The target was a helix-turn-helix DNA binding domain protein, or possibly one domain of it, and the binder was a nanobody (VHH).

Target sequence: MKVTVTAEWQEFHRNDVHGHRVEVAGYTAVVEQVSKADWKNGDYSPVWQLTVLQDHLRIVEVGQRDTLQDAKSAAETVIQADIQRNYNGAV

Starting nanobody sequence: EVQLVESGGGLVQPGRSLTLSCAASGFLSGFNLVGWYRQAPGKQRELVAAIMYRGTVYADSVKGRFTISRDNAKNSIYLQMNSLRPEDTALYYCAAYDSDEIAFYWGQGTQVTVSS

Here is the predicted structure of the unmutated complex.
């Protein structure tokens, strides 16, 4: 059986951080706009930091994407893959 | 409503050690995850070490060399970095995950440079 994730993202702004967050199937994903911080090339352009957690306790994924859409899609893919793995086996 | 301030970074030679500190303005005991991330120039920000409900987590590249610890009385977390290598050069960030808001608090970062 294939597991499909449908996520309803919520936009937030906190302490000058622009982000989007979602909870689905016991997972949480946070996508936050951060700086590239590439000081050697003087590139402080915004990027999207992605973190996916299970039960707010297990880190499933940490990454960055250049666009919000890519970060959201990556989060959904990671959650779907992790759910599918747990469905097929233990742990 | 929490501010995180890192300290302890600097320029060191390969093989040396450094201890990073992160002081919090609010209670760290209420967070499901507190830890350290790093970002090298031109690279993505990556997890280095974290203290979570189920124990500690380390990136494979730092296992056996780095140790994260927590002092609740001082409301602080630490990163002991031993056997430093040039590839450990990065801006190191303290982070705390807020499970109620589903968001992170980040510090400003402290620079670690490992070079001959």
């Amino acid at each position: 059986m294939k597991v499909t994730v449908t996520a309803e993202w919520q936009e937030f702004h906190r302490n000058d951080v622009h982000g989007h967050r979602v909870e689905v199937a016991g997972y949480t994903a946070v996508v936050e706009q951060v700086s590239k911080a590439d000081w050697k090339n003087g590139d402080y352009s915004p990027v999207w930091q992605l973190t996916v957690l299970q039960d707010h306790l297990r880190i499933v994924e940490v990454g960055q994407r250049d666009t919000l859409q890519d970060a959201k899609s990556a989060a959904e893919t990671v959650i779907q893959a992790d759910i599918q793995r747990n469905y097929n086996g233990a742990v | 409503e929490v501010q995180l301030v890192e300290s302890g970074g600097g320029l060191v030679q390969p093989g040396r050690s450094l201890t990073l500190s992160c002081a919090a303005s609010g209670f760290l005991s209420g967070f499901n995850l507190v830890g350290w991330y790093r970002q090298a120039p031109g690279k993505q920000r990556e997890l280095v070490a974290a203290i979570m409900y189920r124990g500690t987590v380390y990136a494979d590249s730092v296992k056996g060399r780095f140790t994260i610890s927590r002092d609740n009385a001082k409301n602080s977390i630490y990163l002991q970095m031993n056997s430093l290598r040039p590839e450990d050069t990065a801006l190191y960030y303290c982070a705390a995950y807020d499970s109620d808001e589903i968001a992170f608090y980040w510090g400003q970062g402290t620079q670690v440079t490992v070079s001959s």

The site lay across the target's strands and adjoining loops. It included two arginines, Arg14 and Arg21, a mixed surface containing Thr28, Val30 and Glu32, and a largely hydrophobic stretch containing Leu53, His56, Leu57 and Ile59. Residues are numbered sequentially along each chain, not by an antibody scheme. All structures and binding outcomes here were computed, and none was measured.

## Variant 1: Y97L, I102Q, F104H

With the CDR3 swaps Y97L, I102Q and F104H, the modelled interface deteriorated sharply from the start. Tyr97 had hydrogen-bonded to the target's Thr28 and His56, Ile102 had rested on Arg21, Glu23 and Thr28, and Phe104 had covered Val30, Glu32 and Thr51. The variant could not be placed reliably on the target, and no single swap could be blamed.

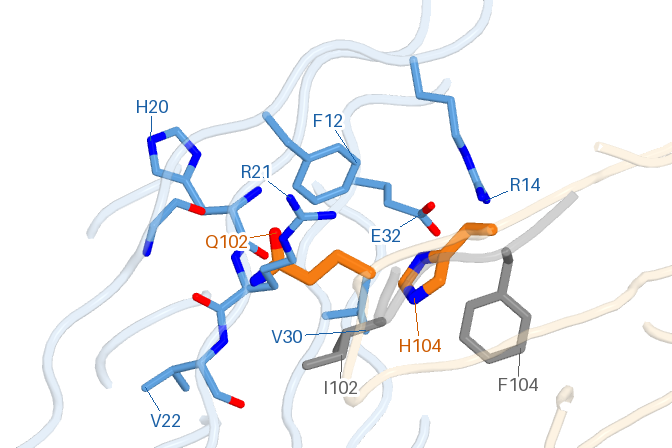
I102Q and F104H laid onto the earlier pose, with old side chains in gray, new ones in orange and target residues, including Arg21, Val30 and Glu32, in blue. Dashes in these pictures mark polar contacts in a single prediction; a bond that most other predictions lack is treated as absent in the text.

## Variant 2: Y97F

On its own, Y97F was predicted to be strongly deleterious. Phenylalanine kept the ring that had lain against the target's Leu53 and His56 but lacked the hydroxyl for hydrogen bonding. No dependable pose emerged, which suggested that ring packing alone was insufficient here.

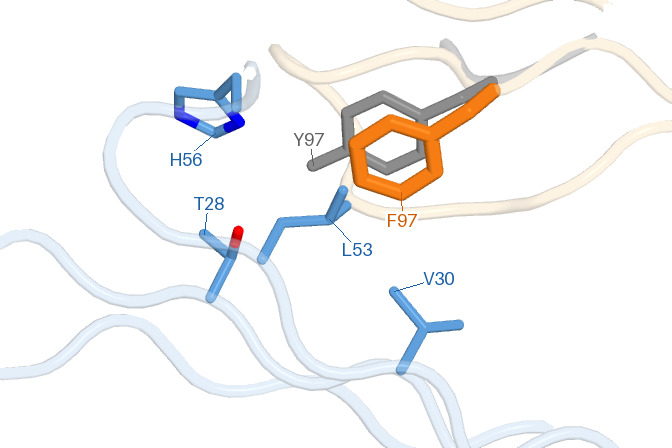
Y97F laid onto the earlier pose, among target Thr28, Val30, Leu53 and His56.

## Variant 3: Y97H

Y97H made the nanobody far less likely to bind than the start, by the model, and left its placement uncertain. Histidine is aromatic and can form hydrogen bonds, but it is shorter and more polar than tyrosine. It may have been unable to cover the target's Leu53 while reaching a hydrogen-bond partner.

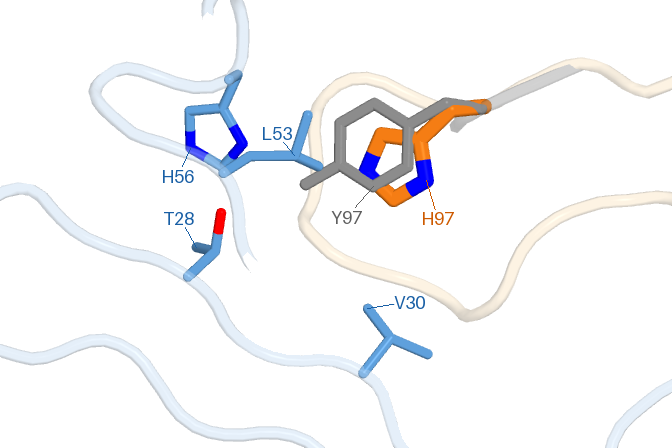
Y97H superimposed on the earlier pose, with target Thr28, Val30, Leu53 and His56.

## Variant 4: L33K, S99N

Pairing L33K in CDR1 with S99N in CDR3 was predicted to be harmful. Leu33 had touched the target's Ile59, and Ser99 its His56. A charged lysine would plausibly suit a hydrophobic neighbor poorly, but with two swaps and no trustworthy pose, the cause remained open.

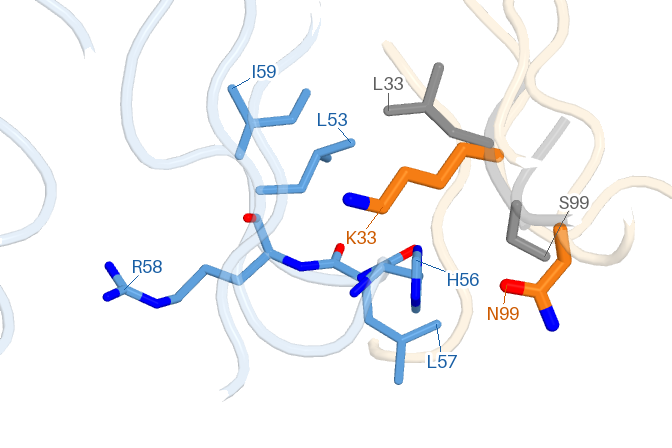
L33K and S99N laid onto the earlier pose, near target His56, Leu57 and Ile59.

## Variant 5: M52N, Y97W

The combination of M52N in CDR2 and Y97W was predicted to be neutral, so the start remained the best design so far. Trp97 kept a hydrogen bond to the target's His56 and spread over Thr28, Val30 and Leu53, while Asn52 met Leu57 in place of Ile59. Elsewhere, binder Leu33 gained contact with Leu53, but losses included binder Glu101's salt bridge to Arg14. Tryptophan's large ring and hydrogen-bond donor may have let it stand in for tyrosine.

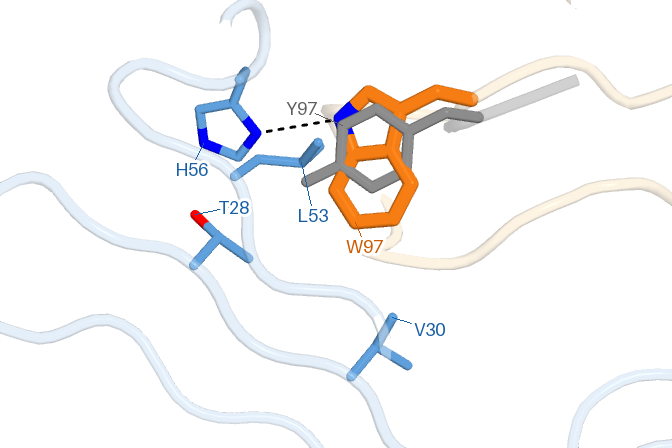
Y97W with target Thr28, Val30, Leu53 and His56.

## Variant 6: Y53R, Y97D, I102V

Together, Y53R, Y97D and I102V were predicted to be very harmful. They removed the binder's rings from the target's Leu57 and Leu53 and shortened the side chain lying on Arg21, Glu23 and Thr28. The model found no convincing pose. Given the earlier single swaps, the small, charged Asp97 was a likely contributor.

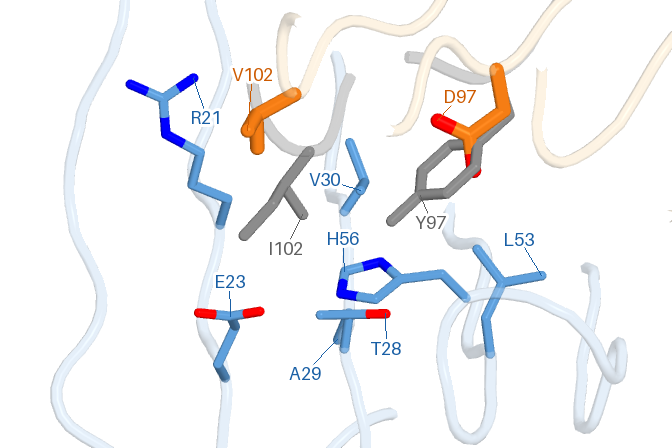
I102V and Y97D overlaid on the earlier pose, near target Arg21, Glu23, Thr28 and His56.

## Variant 7: L33D

The single swap L33D caused the modelled interface to deteriorate severely. Leucine had offered a hydrophobic partner to the target's Ile59, whereas aspartate is costly to strip of water. Although the new contacts could not be established, both variants with a charge at position 33 fitted a preference for a nonpolar side chain.

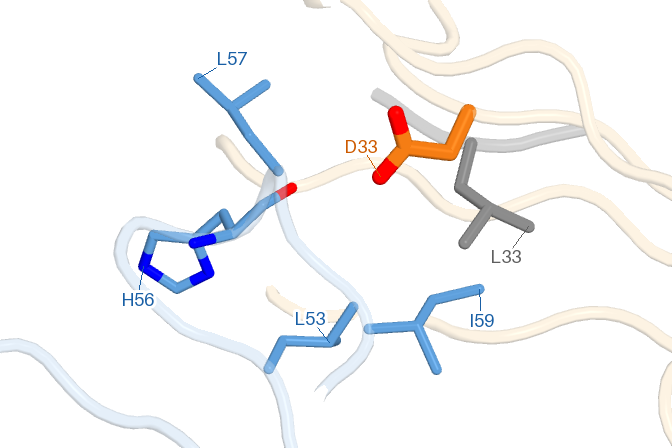
L33D laid onto the earlier pose, beside target Leu53, His56, Leu57 and Ile59.

## Variant 8: Y53S, A103P

A nanobody carrying Y53S and A103P was less likely to bind than the start, by the model. Tyr53 had leaned on the target's Leu57, and Ala103 on Phe12. Serine offered less surface, and proline may have distorted the CDR3 backbone, but the pose was too uncertain to distinguish these explanations.

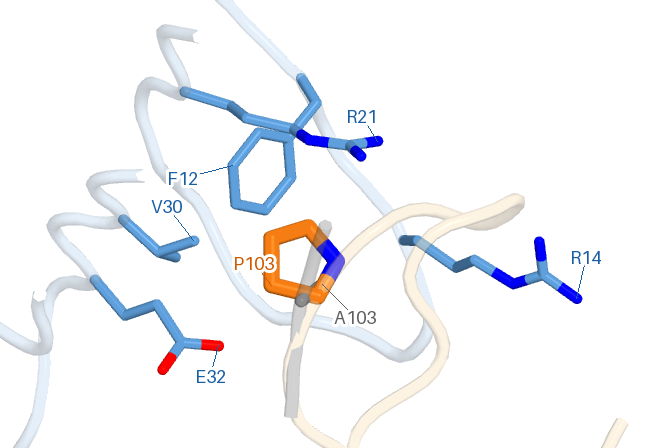
A103P with target Phe12, Arg14 and Arg21.

## Variant 9: I102L, A103G

The adjacent swaps I102L and A103G were predicted to be deleterious. Leucine moved the branch point of the side chain that had fitted against the target's Arg21, Glu23 and Thr28, while glycine removed the methyl group touching Phe12. No reliable pose showed which mattered, and the start was retained.

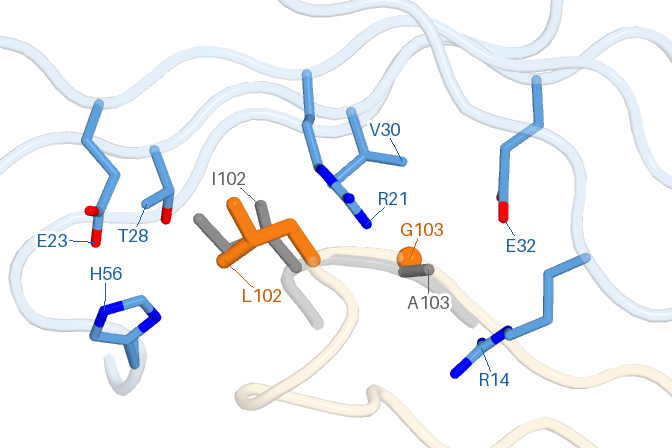
I102L and A103G superimposed on the earlier pose, near target Arg14, Arg21, Glu23 and Thr28.

## Variant 10: N32L

With N32L in CDR1, the modelled interface improved, and this variant became the best design so far. Asn32 had contacted the target's His56 and Leu57, whereas Leu32 lay against His56 alone. A nonpolar side chain may have been easier to accommodate in this design, but the contacts did not explain the gain.

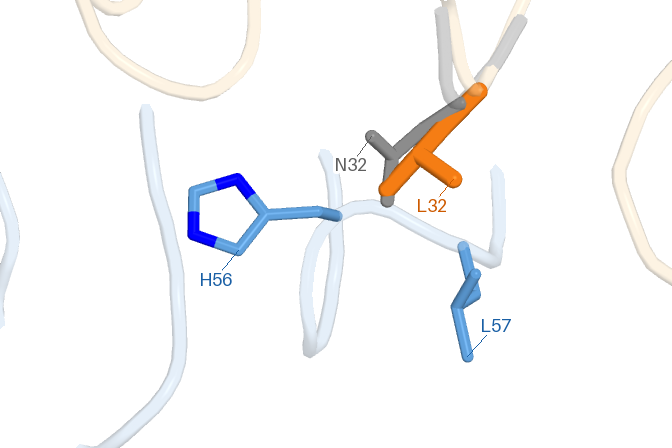
N32L beside target His56 and Leu57.

## Variant 11: A103G

Added to the Leu32 design, A103G was predicted to be harmless but no improvement, and it was not kept. Alanine's packing against the target's Phe12 and Arg14 gave way to a backbone hydrogen bond to Arg14, and binder Ile102 gained one to Arg21. Meanwhile, binder Tyr97 and Tyr105 lost their hydrogen bonds to Thr28 and Arg14, respectively. Gains and losses apparently balanced, which cast suspicion on I102L in variant 9.

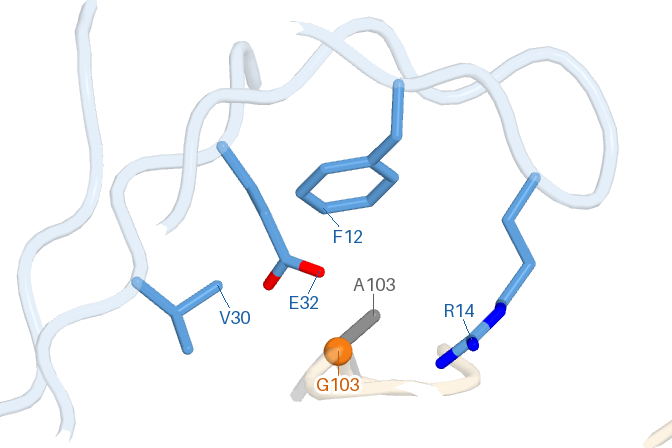
A103G with target Phe12, Arg14, Val30 and Glu32.

## Variant 12: E101D, A103G

Combining E101D with A103G in the Leu32 design was predicted to be beneficial, and both swaps were carried forward. Glu101 had formed a salt bridge with the target's Arg14 only, but Asp101 paired with both Arg14 and Arg21. The hydrogen-bond exchanges of variant 11 recurred, and binder Glu1 reached the target's Asn15.

Because A103G alone had been neutral, the comparison credited E101D, at least alongside glycine. The shorter side chain probably held its negative charge where both arginines could share it.

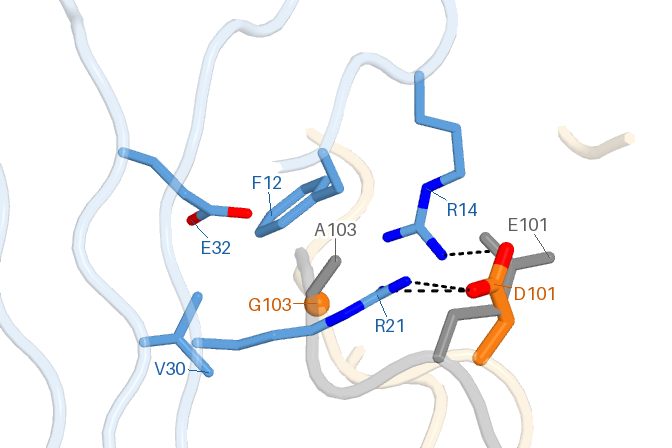
A103G and E101D with target Phe12, Arg14 and Arg21.

## Variant 13: G30R, L32N, Y53D

G30R, L32N and Y53D left the modelled interface about level with the best design so far, and they were not adopted. Arg30, like the glycine before it, made no lasting contact. Leu32 had by now only grazed the target's His56 and Leu57, whereas Asn32 hydrogen-bonded to the His56 backbone. Asp53 still met Leu57, and binder Phe104 lost its backbone hydrogen bond to Arg14.

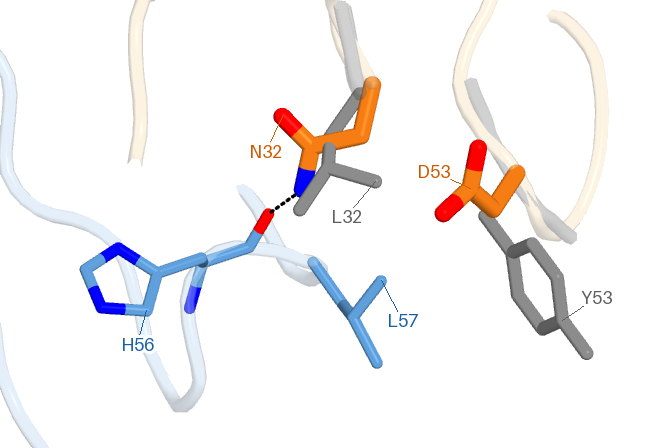
L32N and Y53D beside target His56 and Leu57.

## Variant 14: G30R, L32N

With Tyr53 left in place, G30R and L32N were predicted to be neutral. Arg30 again found no stable partner, Asn32 settled against the target's Leu57, and binder Met52 lost touch with Ile59. Leucine's earlier advantage at position 32 therefore seemed to depend on context, and comparison with variant 13 suggested that Y53D mattered little here. Variant 12 remained the best design so far.

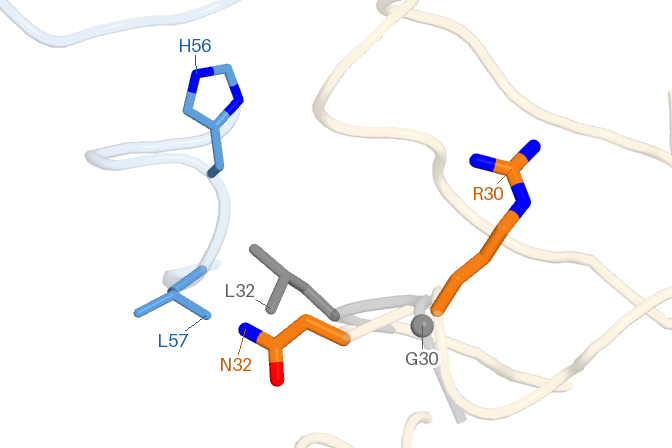
L32N and G30R with target His56 and Leu57.

## Variant 15: Y53S, D101E, G103P

After Y53S, D101E and G103P, the nanobody was much less likely to bind, by the model. The swaps replaced the aspartate that had bridged both target arginines, the glycine whose backbone had bonded to Arg14, and the ring on Leu57. Proline restricts the backbone and lacks an amide hydrogen, so it may have disrupted this network. However, the pose was unresolved, and Pro103 was never tested apart from Ser53.

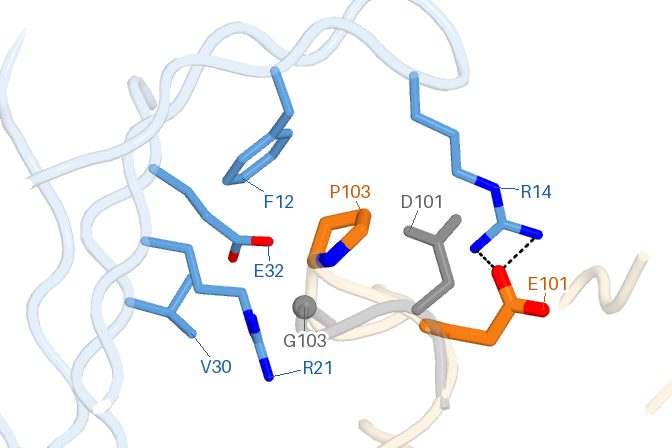
G103P and D101E with target Phe12, Arg14 and Arg21.

## Variant 16: L32N, Y53D, G55S

The set L32N, Y53D and G55S was predicted to be helpful, replacing variant 12 as the best design so far. Asn32 only brushed the target's Leu57, Asp53 preserved tyrosine's contact with it, and position 55 had no consistent target contact before or after. Binder Leu33 gained packing against Leu53, while binder Phe104 lost its backbone hydrogen bond to Arg14.

Ser55 may have acted indirectly through the shape of CDR2. Yet this design also differed from variant 13 at position 30, so serine's effect was not isolated.

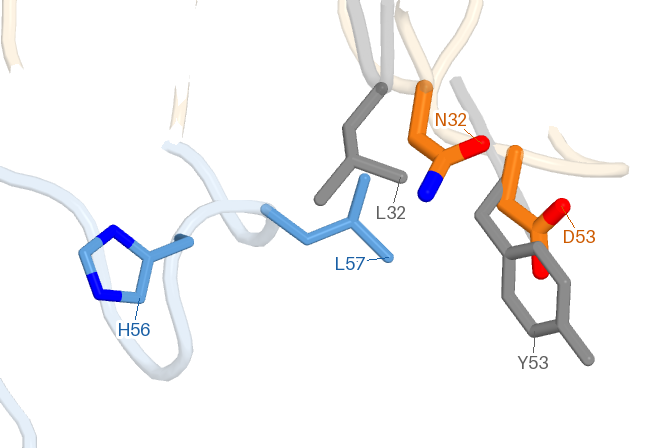
Y53D and L32N near target His56 and Leu57.

## Variant 17: Y97P, S99R, F104V

Introducing Y97P, S99R and F104V was predicted to be highly deleterious. Proline removed the ring and hydroxyl that had engaged the target's Leu53 and His56, arginine put bulk and charge where serine had touched His56, and valine offered less surface to Val30, Glu32 and Thr51. No credible pose was obtained. Losing Tyr97 might have sufficed, judging by variants 2 and 3.

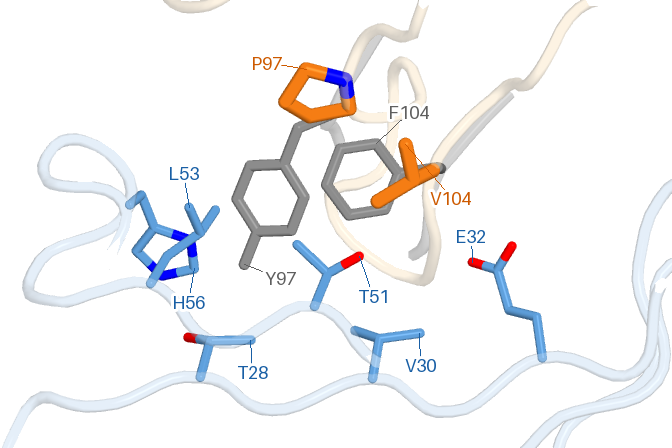
F104V and Y97P with target Val30, Glu32, Thr51, Leu53 and His56.

## The final design and the target's preferences

Variant 16 was the best overall and, by the model, far more likely to bind than the start. Its net changes were Y53D, G55S, E101D and A103G, with position 32 back at asparagine.

Final nanobody sequence: EVQLVESGGGLVQPGRSLTLSCAASGFLSGFNLVGWYRQAPGKQRELVAAIMDRSTVYADSVKGRFTISRDNAKNSIYLQMNSLRPEDTALYYCAAYDSDDIGFYWGQGTQVTVSS

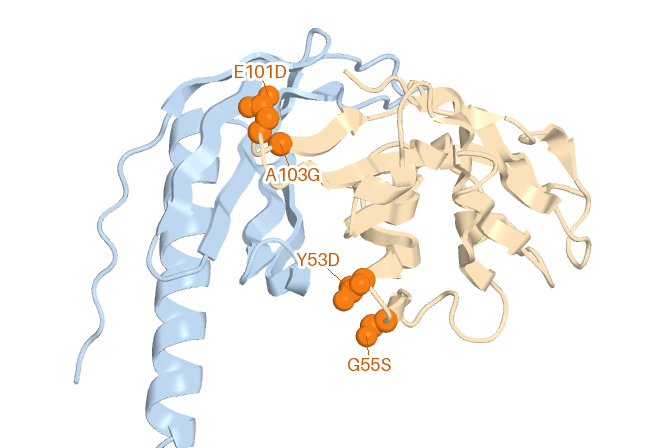
The whole final complex, with the target in pale blue, the binder in pale orange and side chains that differ from the start as orange spheres.

The predictions favored a binder anchored through CDR3. Position 97 called for a large aromatic side chain able to hydrogen-bond to the target's His56: tyrosine, or possibly tryptophan. The target's arginines suited acidic partners, with Asp98 facing Arg14 and Asp101, alongside Gly103, bridging Arg14 and Arg21. Binder Ile102 and Phe104 covered the strand surface, although neither was ever swapped alone.

Outside CDR3, the predictions favored a hydrophobic Leu33 against the target's Leu53 and Ile59. Binder position 32 accepted asparagine or leucine, and position 53 tyrosine or aspartate. Framework residues, including Gln39, Gln44 and Trp106, added hydrogen bonds whose importance went untested. The predictions argued against phenylalanine, histidine or small side chains at binder position 97, against a charge at 33 and, less certainly, against proline at 103 or replacing Ile102 and Phe104.